A loop phenylalanine, lying against a tyrosine and a leucine of the binder, was the landmark of this site on an archaeal thymidylate synthase. The 67-residue minibinder met the site mainly through its first helix, with some contact from its third. Nothing was measured at the bench: all structures and effects on binding were computed predictions.

Target sequence: MKISIVTDGPYGERAYATIKEEFDCDYIVMDAPTSTFMDEIDLPPETLAQLEKADIVITYTLHPDLTLDLVDALHDKVEWIIVGAWRGDGFKNQLESYGNVTCPENMCDLSENGNPVFDKFVSKFGRPIVRVNCQGAKVVEVKVLRCSPCGSTKFVAEEMVGEPKETLPVRAGLRIQHYPCRAPKMRLFADDECKKELAANFHKKAFEDALKKDNNNN

Starting binder: GRSRRVEYLIYLYLSYAIHELEELAFRGDYELAERKIKEYIKEFKEMGLFTEEELKEIKEEFEKEYL

Each step mutated the best design so far, called the parent, and was judged against it.

Step 1 changed Glu22 to Pro in the first helix, where the glutamate had rested on target Pro180 and formed a salt bridge with target Lys196. Predicted affinity was greatly diminished versus the parent. The mutant could not be placed reliably on the target. Proline removed the charge and, lacking a backbone amide hydrogen, probably disturbed the helix as well.

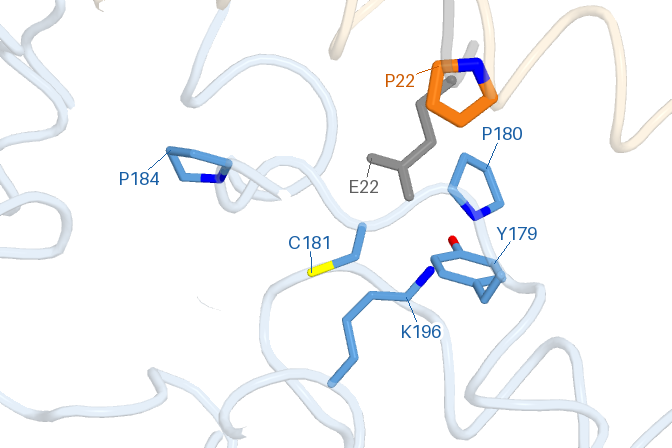
Binder Glu22 to Pro, with the old side chain in gray, the new one in orange, and target residues including Pro180 and Lys196 in blue. The close-ups each come from a single predicted structure, whose polar contacts are dashed; the description keeps to bonds found in a majority of the models.

Step 2 combined Glu23 to Tyr with Phe26 to Asp. Glu23 had paired with target Arg14 and touched target Pro180, while Phe26 had covered the target's Phe155, Tyr179 and Pro180. When these mutations were introduced, the modelled complex was much weaker. No dependable binding arrangement emerged. Losing the salt bridge or putting a carboxylate against nonpolar rings could each have been responsible.

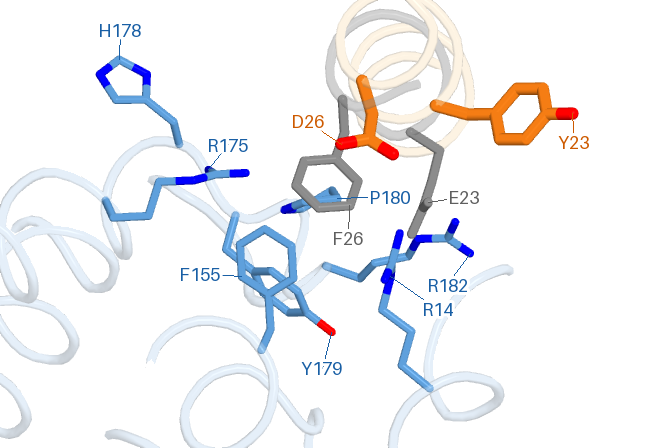
Binder Glu23 to Tyr and Phe26 to Asp, with target Arg14, Phe155, Tyr179 and Pro180.

Step 3 changed Ala25 to Phe, at a first-helix position that had made no consistent contact with the target. This mutant looked like an improvement in predicted binding and became the parent. The new ring lay against target His178, probably covering surface that a methyl group could not reach. Elsewhere, binder Tyr11 gained contact with target Leu62, and binder Glu61 formed a salt bridge with target Arg187.

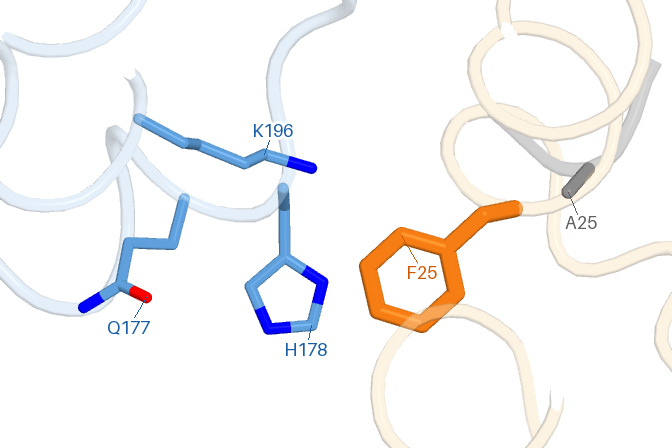
Binder Ala25 to Phe, with target Gln177, His178 and Lys196.

Step 4 paired Leu14 to Ile with Phe26 to Asn. Leu14 had touched target Met186 and the landmark Phe189, and Phe26 had sat on target Phe155, Tyr179 and Pro180. The binder with this pair was a far weaker predicted hit than the parent. Its position on the target was left uncertain. A small amide probably could not replace the ring, though the beta-branched isoleucine may also have fitted poorly.

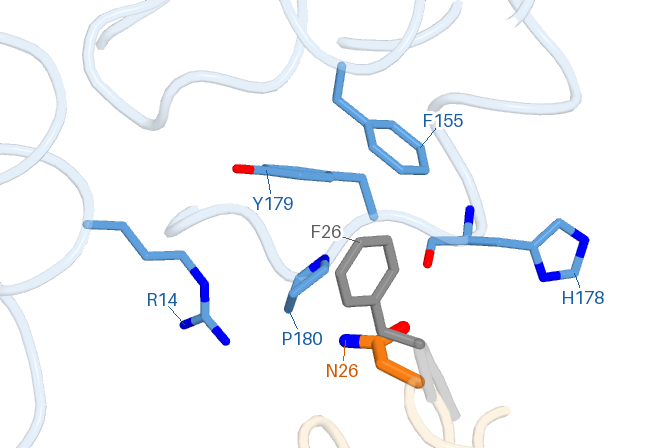
Binder Phe26 to Asn, with target Phe155, His178, Tyr179 and Pro180.

Step 5 changed Ile18 to Glu and His19 to Tyr, midway along the first helix. Ile18 had leaned on target Arg182 and Met186, and His19 on target Pro10 and Tyr11. With both present, the binder's hold was predicted to loosen. Glu18 touched target Lys185 instead, while Tyr19 met target Pro10 and Arg182 and hydrogen-bonded to target Glu13. The new contacts may not have repaid the nonpolar packing lost with the isoleucine.

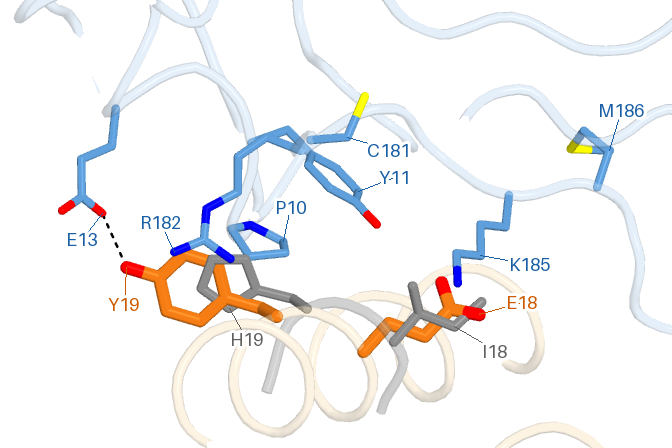
Binder Ile18 to Glu and His19 to Tyr, with target Pro10, Glu13, Arg182, Lys185 and Met186.

Step 6 combined Ser15 to Tyr with His19 to Ile. The backbone of Ser15 had hydrogen-bonded to target Tyr11, and His19 had touched that residue and target Pro10. Computed affinity fell far below the parent's. Ile19 kept the histidine's partners, and Tyr15 reached target Leu62 but lacked the hydrogen bond. Contacts as distant as binder Arg5 on target Thr36 and binder Glu61 on target Arg187 disappeared, suggesting that the whole binder had shifted.

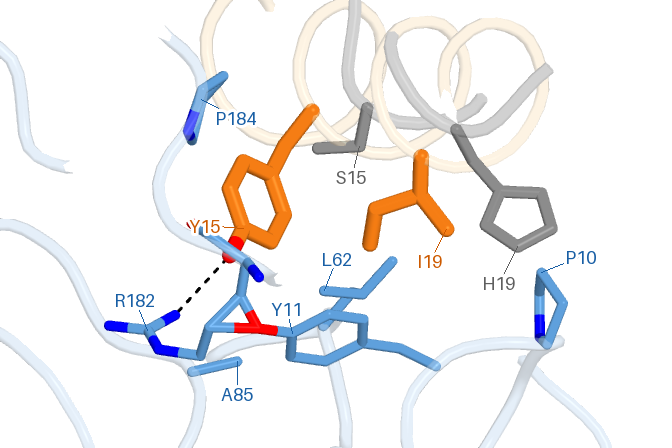
Binder Ser15 to Tyr and His19 to Ile, with target Pro10, Tyr11 and Leu62.

Step 7 changed Tyr16 to Glu and Ile18 to Glu. The tyrosine had lain on target Pro10, and the isoleucine on target Arg182 and Met186. When both went in, the predicted complex was weaker. Glu16 only grazed target Pro10, Glu18 lay against target Pro184 and Met186, and binder Arg4 lost its salt bridge to target Asp65. Drawing charged groups out of water onto largely nonpolar surface was a plausible cost.

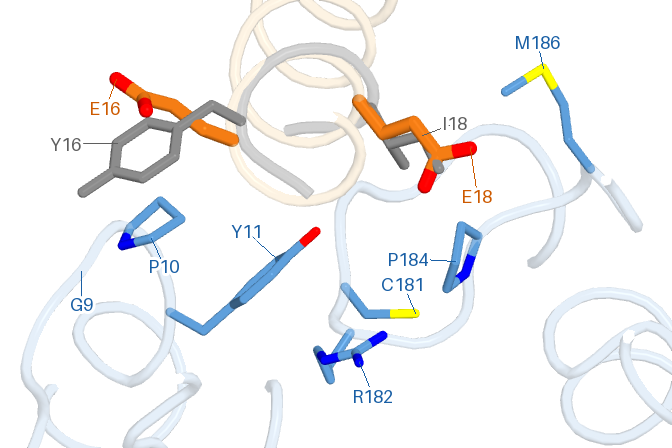
Binder Tyr16 to Glu and Ile18 to Glu, with target Pro10, Arg182, Pro184 and Met186.

Step 8 changed Leu12 to Tyr and Tyr16 to Trp, one helical turn apart. Leu12 had just brushed target Leu62, and Tyr16 had rested on target Pro10. The double mutant looked like an advance in modelled binding and became the parent. Tyr12 reached target Ala32 and Thr34, Trp16 spread over target Gly9 and Pro10, and binder Leu9 also picked up target Thr34. The larger rings probably covered these loops more fully, although neither mutation was tested alone.

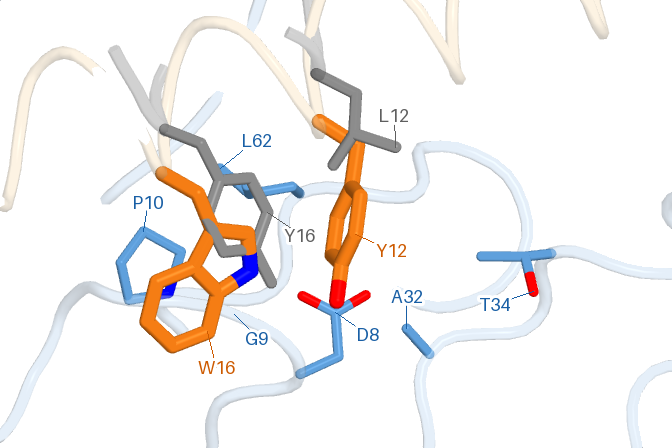
Binder Leu12 to Tyr and Tyr16 to Trp, with target Gly9, Pro10, Ala32 and Thr34.

Step 9 paired Trp16 to Ile with Glu57 to Gln. Trp16 had covered target Gly9 and Pro10, and Glu57, in the third helix, had touched target Leu188. The resulting binder was a weaker predicted hit than the parent. Ile16 kept only target Pro10, and Gln57 skimmed target Arg187. A broad, flat ring may have suited the exposed backbone at glycine better than a branched chain, but the glutamine could have contributed.

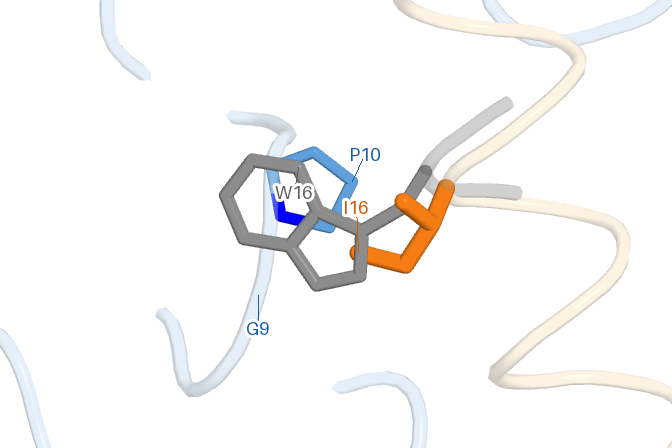
Binder Trp16 to Ile, with target Gly9 and Pro10.

Step 10 combined Tyr12 to Ile with Glu65 to Pro. Tyr12 had contacted target Ala32 and Thr34, while Glu65, late in the third helix, had formed a salt bridge with target Lys185. With these in place, the binder's hold was expected to loosen sharply. Ile12 reached only target Leu62, Pro65 hardly met the target, and binder Phe25 came off target His178. The missing ring, the missing charge and a distorted helix end were all possible causes.

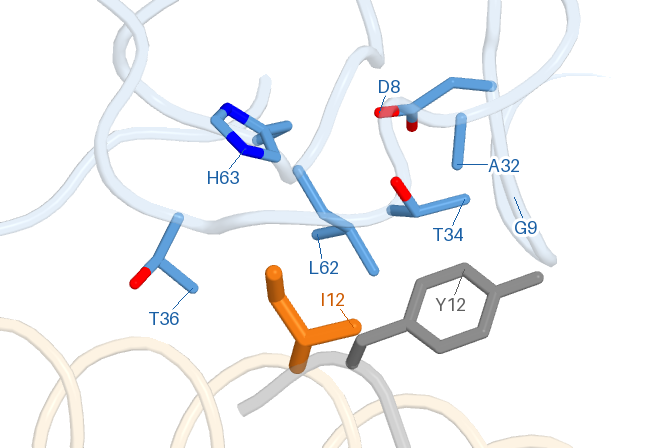
Binder Tyr12 to Ile, with target Ala32, Thr34 and Leu62.

Step 11 changed Glu22 to Asp and Tyr66 to Glu. In this parent, Glu22 had touched target Pro180 and bridged to target Lys185 and Lys196, while Tyr66 had made glancing contact with target Lys185. Predicted affinity was diminished versus the parent. Asp22 retained target Pro180 and Lys196 but lost Lys185, Glu66 found no lasting partner, and binder Phe25 left target His178. The shorter acid may have lacked the necessary reach, though its effect was not isolated.

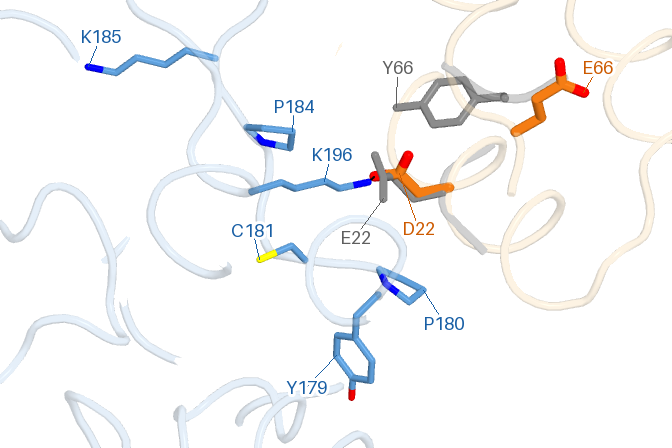
Binder Glu22 to Asp and Tyr66 to Glu, with target Pro180, Lys185 and Lys196.

Step 12 paired Glu22 to Ile with Phe62 to His. Glu22 had engaged the same proline and lysines, and Phe62, in the third helix, had pressed against target Met186. When the pair was introduced, the computed complex was far weaker. No trustworthy placement of the binder resulted. Removing the acid beside the lysines was a likely cause, in keeping with the earlier mutations there, but the more polar histidine may also have suited the methionine poorly.

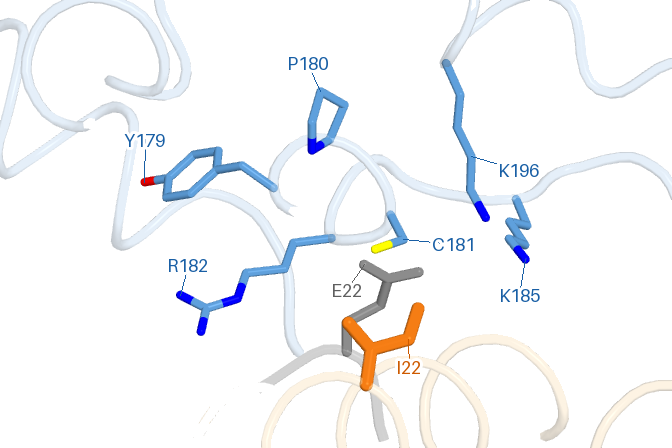
Binder Glu22 to Ile, with target Pro180, Lys185 and Lys196.

Step 13 changed Phe26 to Trp and Glu65 to Asp. Phe26 had nestled among target Phe155, His178, Tyr179 and Pro180, and Glu65 had paired with target Lys185. This mutant looked like a long stride backward in predicted binding. Trp26 kept all those neighbours and added target Arg175, while Asp65 still touched target Lys185 without the salt bridge. The contacts did not readily explain so large a drop.

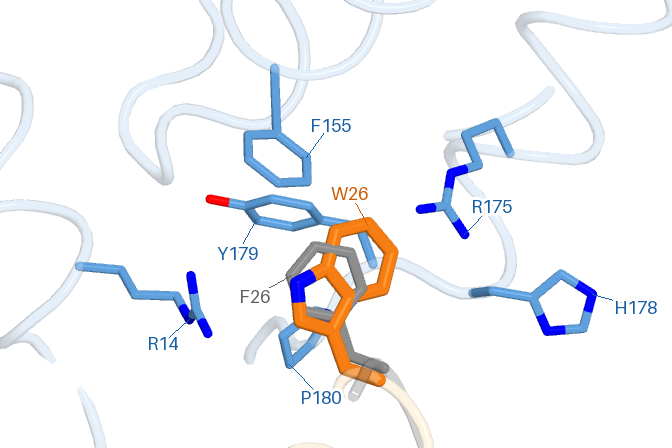
Binder Phe26 to Trp, with target Phe155, Arg175, His178, Tyr179 and Pro180.

Step 14 combined Tyr8 to Phe with Ser15 to His. Tyr8 had lain on target Leu62 and His63, and Ser15 against target Tyr11. The binder with both was a stronger predicted hit and became the parent. Phe8 added target Pro64. His15 hydrogen-bonded to target Tyr11 through both backbone and side chain, and touched target Leu62 and Phe189. Binder Tyr12 also gained a hydrogen bond to the backbone of target Asp8. Histidine plausibly filled space while satisfying a polar partner, but the credit belonged to the pair.

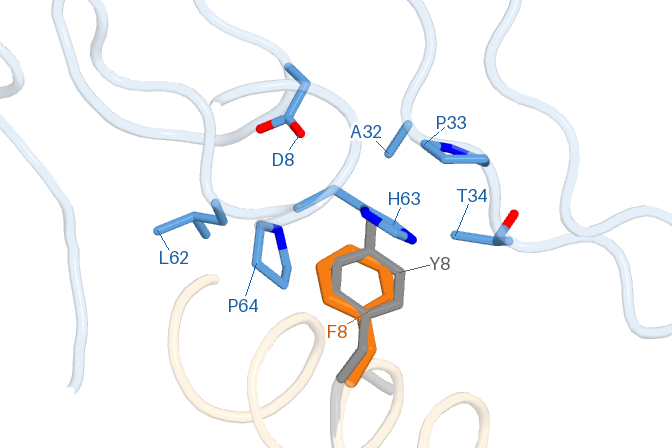
Binder Tyr8 to Phe, with target Leu62, His63 and Pro64.

Step 15 changed Phe26 to Gln and Glu57 to Trp. Phe26 had occupied its patch of target Phe155, His178, Tyr179 and Pro180, whereas Glu57 had scarcely reached target Arg187. With both present, the modelled hold loosened greatly. Gln26 kept only target His178 and Pro180. Trp57 settled on target Leu188 and Phe189, while binder His15 lost that phenylalanine. Giving up the ring at position 26 was again a likely cost, and the tryptophan may have competed with His15.

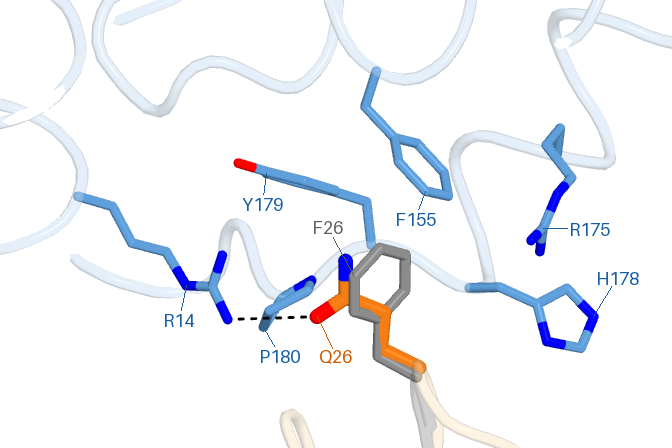
Binder Phe26 to Gln, with target Phe155, His178, Tyr179 and Pro180.

Step 16 paired Arg5 to Ala with Ile18 to Thr. Arg5 had hydrogen-bonded to the backbone of target Ser35 and touched target Thr36, and Ile18 had contacted target Phe189. Predicted affinity was roughly retained, and the parent was kept. Ala5 had no regular partner, Thr18 only brushed target Met186 and Phe189, and binder Glu61 lost its salt bridge to target Arg187. Those contacts apparently contributed little on balance.

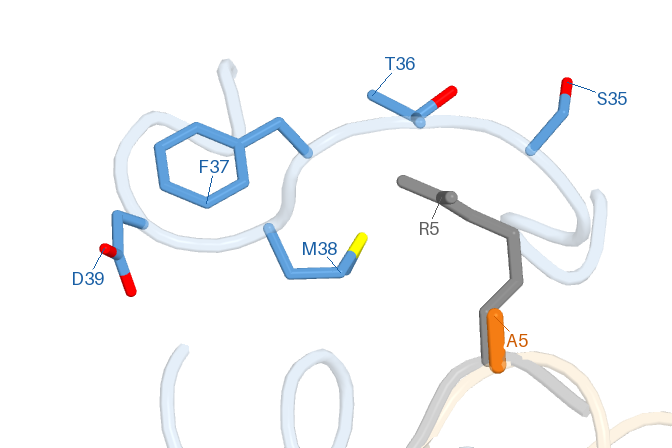
Binder Arg5 to Ala, with target Ser35 and Thr36.

The best design came from step 14 and carried Tyr8 to Phe, Leu12 to Tyr, Ser15 to His, Tyr16 to Trp and Ala25 to Phe. It was predicted to bind far better than the starting binder, with a confidently modelled interface.

Final binder: GRSRRVEFLIYYYLHWAIHELEELFFRGDYELAERKIKEYIKEFKEMGLFTEEELKEIKEEFEKEYL

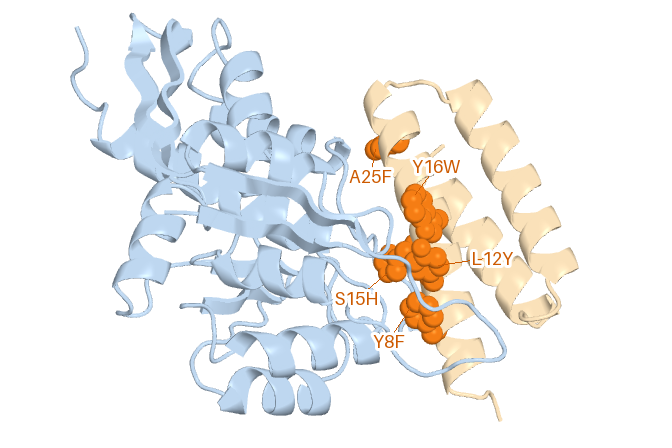
The whole final complex, with the target in pale blue, the binder in pale orange, and side chains that differ from the start as orange spheres.

Overall, the predictions favored a first helix rich in rings. Toward its start, they preferred Phe8 on target Leu62, His63 and Pro64, together with a hydrogen-bonding His15 beside target Tyr11. They likewise preferred Tyr12 reaching target Ala32 and Thr34, together with Trp16 across target Gly9 and Pro10. Further along, they favored Phe25 on target His178, the only gain traced to a single mutation, and Phe26 among target Phe155, Tyr179 and Pro180. Glutamates at positions 22 and 23 complemented target Lys196 and Arg14, while the third helix supplied nonpolar Ile58 and Phe62 for target Leu188 and Met186.

Binder positions 5 and 18 tolerated smaller neutral residues, but both designs with glutamate at 18 fared worse. Every design that replaced Glu22 or Phe26 also lost predicted affinity, even with a similar side chain. Although most of that evidence came from paired mutations, the predictions favored keeping those two residues and avoiding proline in the helices, acids against nonpolar patches, and isoleucine in place of the rings at 12 and 16.